The binder, a nanobody, covers a surface of strands, loops and a short helical stretch where acidic and hydrophobic side chains lie close together. This surface belongs to the plasmid pRiA4b ORF-3-like protein of Acholeplasma hippikon, of which the sequence may be one domain. All structures and binding effects here are computed, and only experiments could confirm them.

Target: MNFRLKIEMNNVEEIYPKGLYFVAILPVNITFLQLHKVIMACTNYQDYHQWDFNFNNEFEVKEINKFDLEMRENPFRPGTKFPDLLEAKDTVIKDFFTIMDRFIWISNISGTIQLY

Starting nanobody: QVQLQESGGGLVQPGGSLRLSCAASGSISHYLRMGWYRQAPGKQREQVATIYTAGRTTYADSVKGRFTISRDNAKNTVYLQMNSLKPEDTAVYYCNAKRIDESRKFEESWGQGTQVTVSS

This is the structural model for those sequences.
């Protein structure tokens, strides 16, 4: 079973004056790490910046590092509410693309992913 | 909306063990996060153990090494195995689950709670 996803990039008009989007047909059982690699391949951006997928600040899916865990234990601002943190290599996309979602990808470049 | 029902609470001596069960009225395979919280009298509710859809678990520092969370998708049940119980583990234990529902909204469900009392 496959998703048909529209992946639309924000703030790219300097390089792509008409905008940049692509439509991908992807198995529902791929991981978010694999989805990230597809986006990198389609956009030809360098894969050296931090990235995540954020779902209404309820879930954050990324390559989890020590800082993510430390910040949740000892937040810079006490009382900060954090989304639930999921590991990108272990989380399949199947359950997430029933809603429109926003991701932050590559140093403040962002986009949206939706069923198309 | 899914209903969560806890069971397995009771009175136990220090050093004893209990296994809590949380039965769901529907499939738990779509829950992105399930877990246990507890609340002692006069205290705020606190996280005890959490299991994520891919099996990653997290625990409160006070229970690490003594408690184990697990899930059985075929039985739609989440378990909390509690070993080496201490009087400070006395609380009402609540089951919790979080998913994306059919209306494309995030849903968080709570059980009614089960009492655990650790006492001589």
């Amino acid at each position: 079973m496959n998703f048909r996803l529209k992946i639309e990039m924000n703030n790219v008009e300097e390089i792509y004056p008409k905008g940049l989007y692509f439509v991908a047909i992807l198995p529902v059982n791929i991981t978010f790490l694999q989805l990230h690699k597809v986006i990198m391949a389609c956009t030809n951006y360098q894969d050296y910046h931090q990235w995540d997928f954020n779902f209404n600040n309820e879930f954050e899916v990324k390559e989890i590092n020590k800082f993510d865990l430390e910040m949740r234990e000892n937040p810079f601002r006490p009382g900060t509410k954090f989304p639930d943190l999921l590991e990108a290599k272990d989380t399949v996309i199947k359950d997430f693309f029933t809603i429109m979602d926003r991701f932050i990808w590559i140093s403040n470049i962002s986009g949206t992913i939706q069923l198309y | 909306q899914v209903q969560l029902q806890e069971s397995g609470g009771g009175l136990v001596q220090p050093g004893g063990s209990l296994r809590l069960s949380c039965a769901a009225s529907g499939s738990i395979s779509h829950y992105l996060r399930m877990g246990w919280y507890r609340q002692a009298p006069g205290k705020q509710r606190e996280q005890v153990a959490t299991i994520y859809t891919a099996g990653r678990t997290t625990y409160a520092d006070s229970v690490k090494g003594r408690f184990t969370i697990s899930r059985d998708n075929a039985k739609n049940t989440v378990y909390l195995q509690m070993n080496s119980l201490k009087p400070e583990d006395t609380a009402v234990y609540y089951c919790n689950a979080k998913r994306i529902d059919e209306s494309r909204k995030f849903e968080e469900s709570w059980g009614q709670g089960t009492q655990v009392t650790v006492s001589s």

Numbering is sequential along each chain, not by an antibody scheme. Each candidate is compared with the parent sequence, the best design up to that point.

## Candidate 1

Problem: If Y52K is the only difference from the parent sequence, does predicted binding stay the same?

Solution: No, it decreases. Binder Tyr52, in CDR2, hydrogen-bonds to target Asp84 and rests against that residue and Leu86. Lysine gives no reliable pose, suggesting that a positive charge cannot replace the ring and hydroxyl.

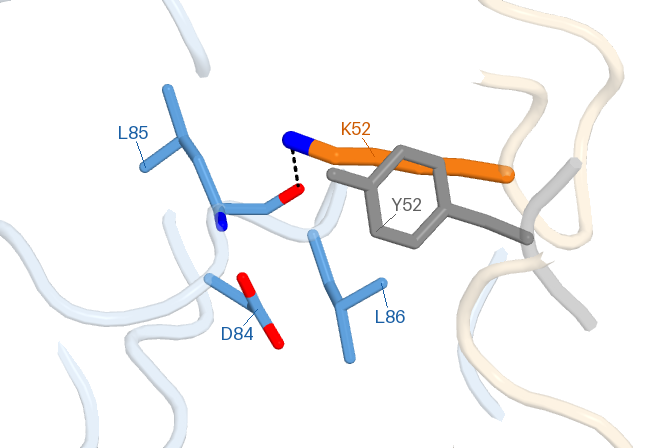
Y52K near target Asp84, Leu85 and Leu86, with the old side chain gray, the new one orange and target residues blue. Each close-up shows one of several predicted models, with close polar atoms joined by dashes; the discussion ignores those that don't recur across predictions.

## Candidate 2

Problem: Are I100L, D101T and F106P, all in CDR3, bad news for predicted binding?

Solution: No, they are good news, and all are carried forward. The pose shifts, and binder residue 100 trades target Phe96 and Ile99 for Phe55, Glu58 and Phe59. Phe106 covered those three and Asn56, whereas proline keeps only Glu58. Residue 101 makes no lasting contact either way, and binder Arg104 gains a backbone hydrogen bond to target Asn56. Leucine may be filling the vacated space, but no mutation can be credited alone.

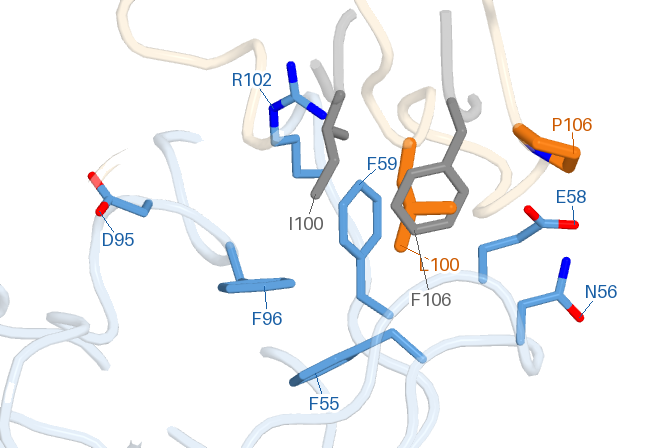
I100L and F106P near target Phe55, Asn56, Glu58, Phe59 and Phe96.

## Candidate 3

Problem: A colleague expects R33E with A54E to bind more poorly than the parent sequence. Does the prediction agree?

Solution: Yes, by a wide margin, and no dependable pose emerges. In the parent sequence, CDR1 Arg33 forms a salt bridge with target Asp84, and CDR2 Ala54 touches target Asp90. Both glutamates would face acids, so repulsion is a likely cause.

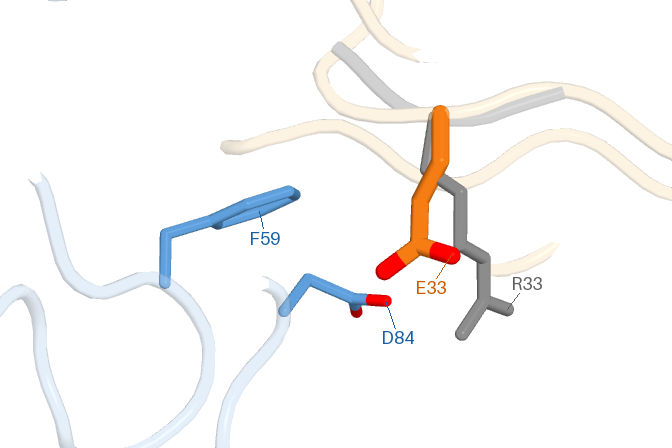
R33E laid onto the earlier design's pose, near target Phe59 and Asp84.

## Candidate 4

Problem: Do T53I and E102T improve or worsen predicted binding?

Solution: They improve it, and both are kept. In CDR2, Ile53 rests against target Asp95, which threonine only grazed. In CDR3, Thr102 brushes target Thr98, where glutamate had no stable contact. Binder Leu32 loses target Asp95, and binder Lys98 loses its backbone hydrogen bond and packing with target Glu58. Added nonpolar surface or one less negative charge may outweigh those losses.

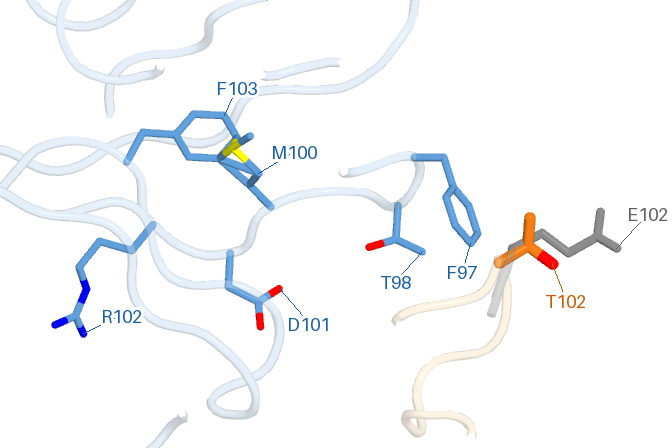
E102T near target Thr98, Met100 and Asp101.

## Candidate 5

Problem: What is the predicted verdict on R104G: tighter, looser or the same?

Solution: Tighter, so it joins the parent sequence. This CDR3 residue gives up a side-chain hydrogen bond to target Asn56 but keeps the one from its backbone, while binder Arg33 gains contact with target Phe59. Glycine may let the loop settle more comfortably.

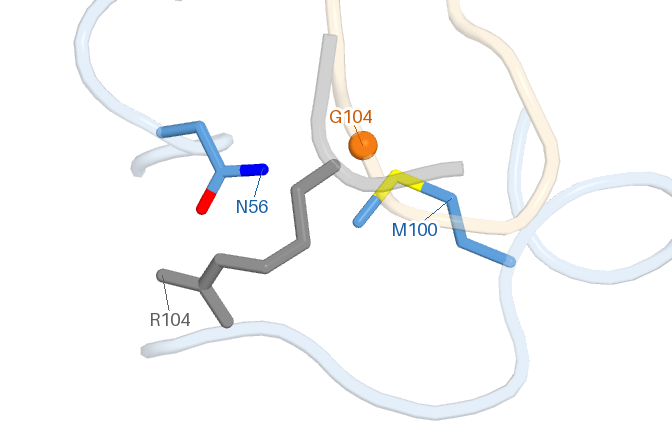
R104G near target Asn56 and Met100.

## Candidate 6

Problem: With Y52G and T101Q as the only differences, does predicted binding hold steady?

Solution: No, it falls sharply, and the binder cannot be placed reliably. Glycine removes the ring and hydroxyl that met target Leu86 and Asp84. Binder Thr101 only skimmed target Ile99 and Met100, so losing the tyrosine is the likelier cause.

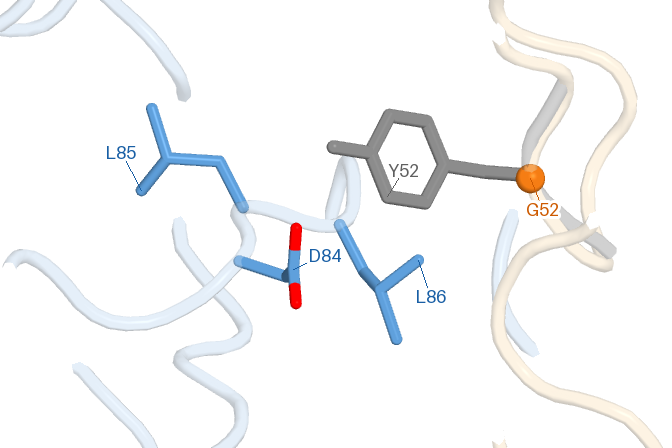
Y52G laid onto the earlier design's pose, near target Asp84, Leu85 and Leu86.

## Candidate 7

Problem: Is R56G bad news for predicted binding?

Solution: Yes, very bad news. CDR2 Arg56 lies against target Ile64 and Leu85 and hydrogen-bonds to the Leu85 backbone. Glycine keeps none of this, suggesting that the position needs a side chain able to reach the strand.

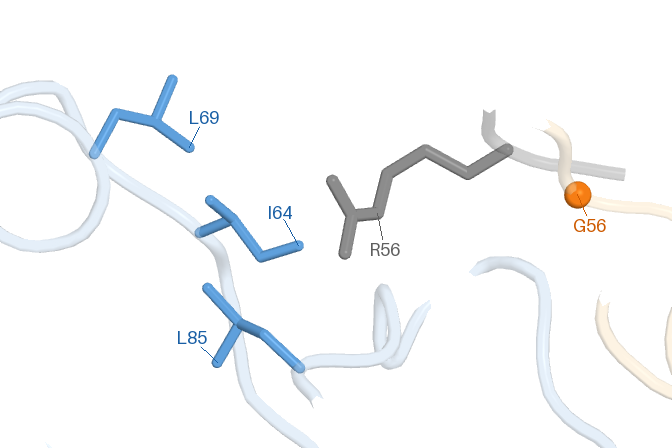
R56G near target Ile64, Leu69 and Leu85.

## Candidate 8

Problem: Is the Y52M variant expected to bind more poorly than the parent sequence?

Solution: Yes. Methionine keeps target Leu86 and reaches Phe59, but the hydrogen bond to Asp84 disappears, and binder Arg33 loses its own contact with target Phe59. Hydrophobic bulk alone appears insufficient here.

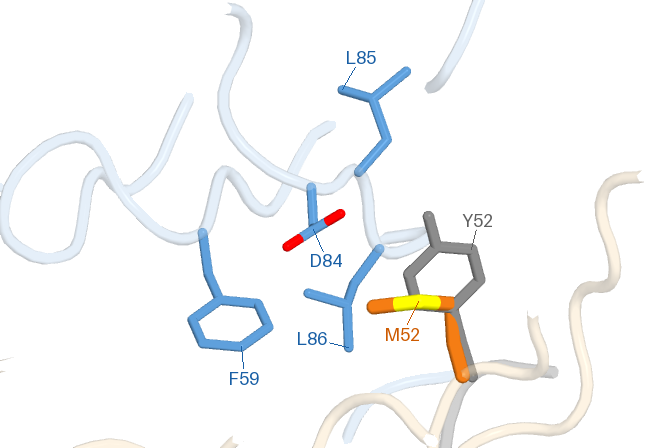
Y52M near target Phe59, Asp84, Leu85 and Leu86.

## Candidate 9

Problem: Do T102I and P106Y help or hurt modelled binding?

Solution: They hurt it greatly. Binder residue 102 loses its light touch on target Ile99 and Met100. Tyr106 adds target Phe55 and Phe59 to proline's Glu58 contact, but binder Leu100 loses target Glu58, Phe59 and Met100. The ring may be crowding out the leucine.

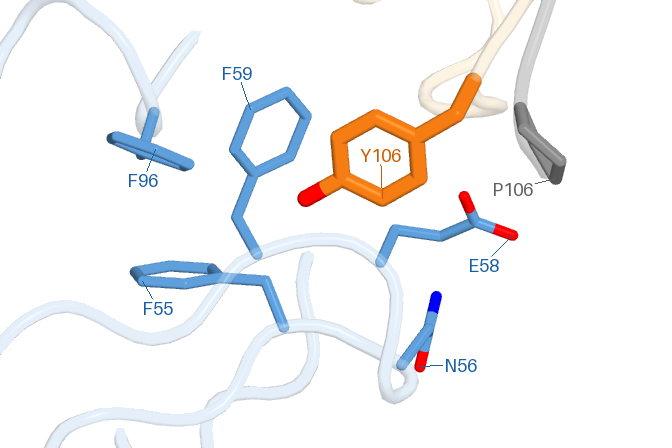
P106Y near target Phe55, Glu58 and Phe59.

## Candidate 10

Problem: Do L32V, K98E and T102N together give tighter, looser or unchanged binding in the prediction?

Solution: Far looser, with no trustworthy pose. In the parent sequence, CDR1 Leu32 sits against target Phe59 and Phe96, while Thr102 is peripheral. CDR3 Lys98 touches target Phe59 and forms salt bridges with Glu58 and Asp84. Reversing that charge is the main suspect, though the shorter valine may also contribute.

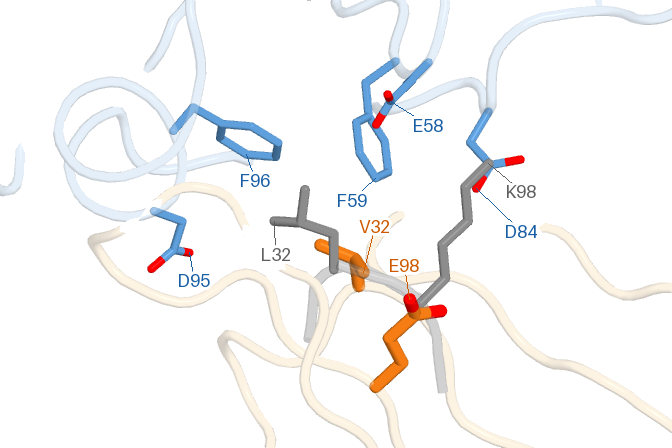
L32V and K98E near target Glu58, Phe59, Asp84 and Phe96.

## Candidate 11

Problem: If Y52K, S103T and P106D are made together, does predicted binding remain the same?

Solution: No, it drops steeply, and the pose is uncertain. Y52K, already unfavorable alone, removes the tyrosine that meets target Asp84 and Leu86. Asp106 would put an acid where proline touches target Glu58, possibly adding repulsion. Binder Ser103 had only grazed target Asn56.

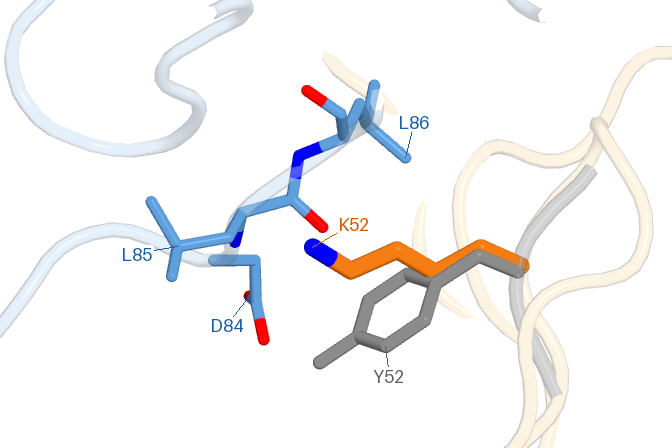
Y52K laid onto the earlier design's pose, near target Asp84, Leu85 and Leu86.

## Candidate 12

Problem: Is K105Y bad news for modelled binding?

Solution: It is neither good nor bad, and is not kept. Lysine and tyrosine alike only brush target Asn56, so this CDR3 position probably matters little. Binder Arg33 loses some packing against target Asp84 at no evident cost.

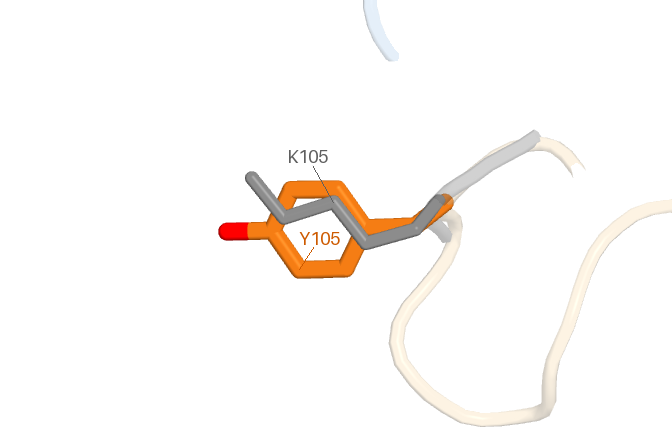
K105Y, with no target residue close enough to be drawn.

## Candidate 13

Problem: My colleague thinks A54N weakens binding. Does the prediction bear that out?

Solution: No, binding is comparable, and the parent sequence stays. Asparagine trades alanine's contact with target Asp90 for Leu86 and a hydrogen bond to Thr91. Binder Arg56 meanwhile loses target Ile64, so gains and losses may cancel.

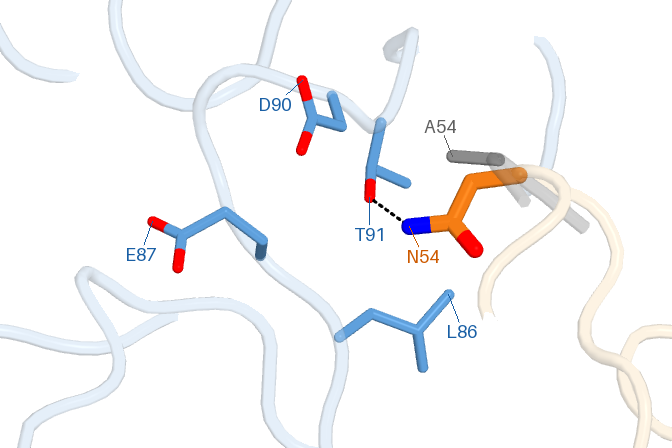
A54N near target Leu86, Glu87, Asp90 and Thr91.

## Candidate 14

Problem: Do L32F, A54D and S103T improve or worsen predicted binding?

Solution: They worsen it, despite several new contacts. Phe32 adds target Asp84 to Phe59 and Phe96. Asp54 keeps target Asp90, adds Leu86 and hydrogen-bonds to the Glu87 backbone, while residue 103 drifts from target Asn56. Binder Ile53 and Leu100 gain hydrophobic contacts, but Arg33 no longer lies against target Phe59 and Asp84. Crowding of that arginine, or placing an acid beside target Asp90, could explain the decline.

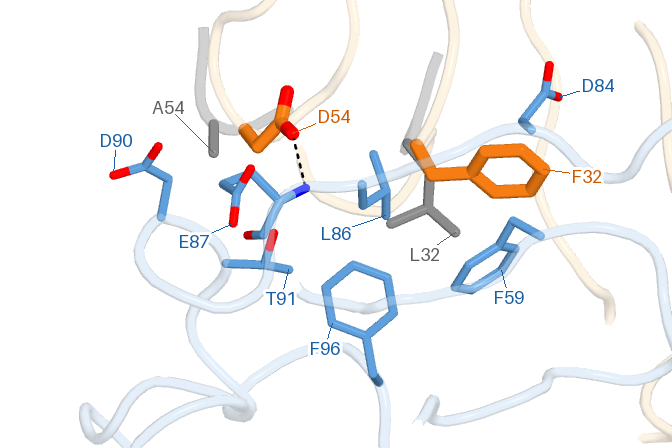
L32F and A54D near target Phe59, Asp84, Leu86, Glu87, Asp90 and Phe96.

## Candidate 15

Problem: What is the computed verdict on T102P, G104Y and P106F: tighter, looser or the same?

Solution: Much looser. Pro102 only skims target Ile99, and Tyr104 keeps the backbone bond to target Asn56 while adding Met100. Phe106 covers target Phe55, Glu58 and Phe59, and binder Leu100 loses the last two. As with Tyr106, the ring seems to compete with leucine, though the other mutations may share the blame.

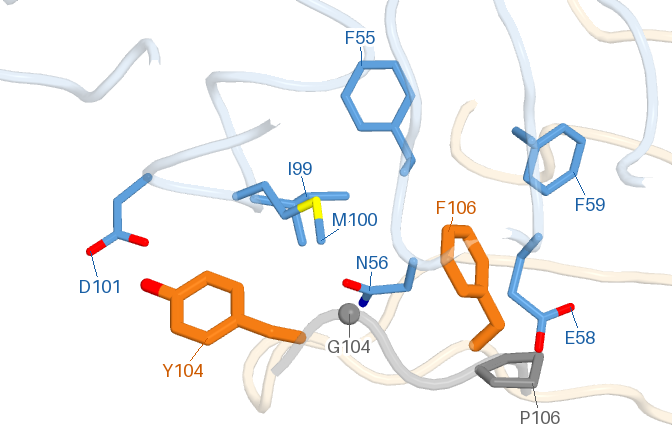
G104Y and P106F near target Phe55, Asn56, Glu58, Phe59 and Met100.

## Candidate 16

Problem: If A54N and R56Q are the only differences, is predicted binding unchanged?

Solution: No, it increases, and both are carried forward. Asn54 leaves target Asp90 for Leu86 and Thr91, hydrogen-bonding to the latter. Gln56 gives up arginine's packing against target Ile64 and Leu85 but bonds to the backbone of both Leu85 and Glu87. Binder Leu32 also gains target Ile99. Since A54N alone is neutral, the gain probably comes from glutamine or the pairing; an amide can both donate and accept hydrogen bonds, which suits an exposed backbone.

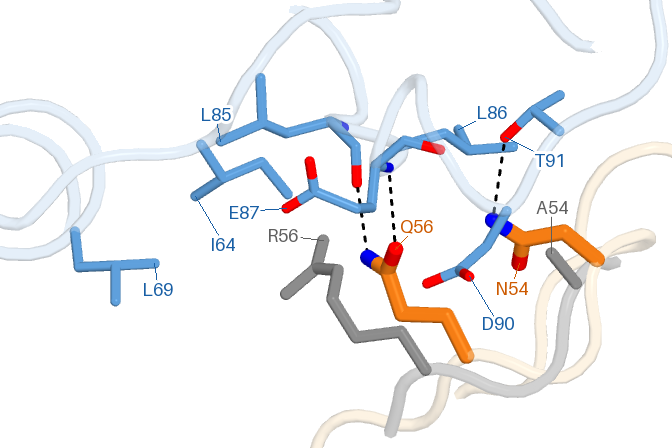
R56Q and A54N near target Ile64, Leu85, Leu86, Glu87 and Thr91.

## Candidate 17

Problem: Are H30W and R33N bad news for predicted binding?

Solution: Yes, severely so, and no reliable pose is found. In the parent sequence, CDR1 His30 touches target Ile99, while Arg33 lies against target Phe59 and pairs with Asp84. Short, neutral asparagine cannot form that salt bridge, a plausible cause, although tryptophan's bulk may also interfere.

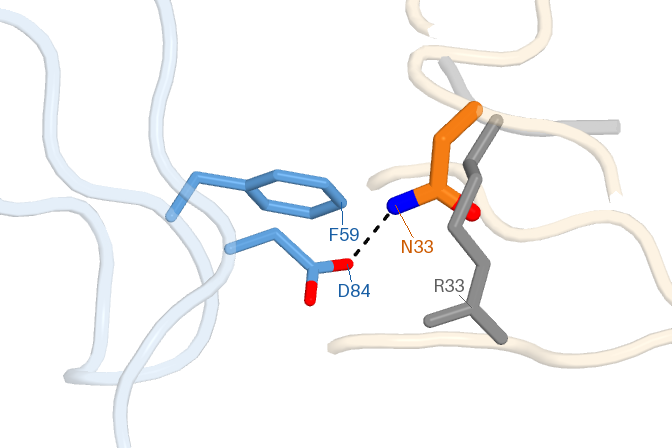
R33N near target Phe59 and Asp84.

## What this target favors

The best design is candidate 16, predicted to bind far better than the start through a confidently modelled interface. It carries T53I, A54N, R56Q, I100L, D101T, E102T, R104G and F106P.

Final nanobody: QVQLQESGGGLVQPGGSLRLSCAASGSISHYLRMGWYRQAPGKQREQVATIYINGQTTYADSVKGRFTISRDNAKNTVYLQMNSLKPEDTAVYYCNAKRLTTSGKPEESWGQGTQVTVSS

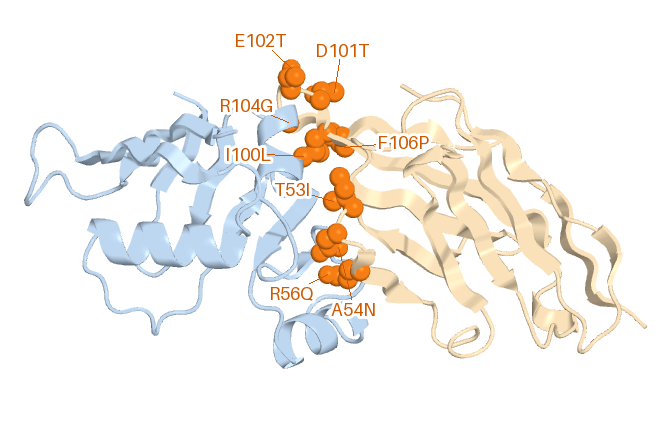
The final complex, with the target pale blue, the binder pale orange and side chains that differ from the start as orange spheres.

The predictions favor positive charge at binder positions 33 and 98, facing target Asp84 and Glu58, although neither position was mutated alone. They favor tyrosine at 52, which both bonds to target Asp84 and covers Leu86, over lysine or methionine. Amides at 54 and 56 together suit target Thr91 and the backbone of Leu85 and Glu87.

Around target Phe59, the favored designs have leucines at binder positions 32 and 100, with isoleucine at 53 against target Asp95. Compact residues, glycine at 104 and proline at 106, complete CDR3, while position 105 appears tolerant.

The predictions argue against acids facing the target's acids, against stripping the side chain from binder position 52 or 56, and against an aromatic ring at 106 alongside Leu100. New contacts seem to count for little when they displace the ones that carry the interface.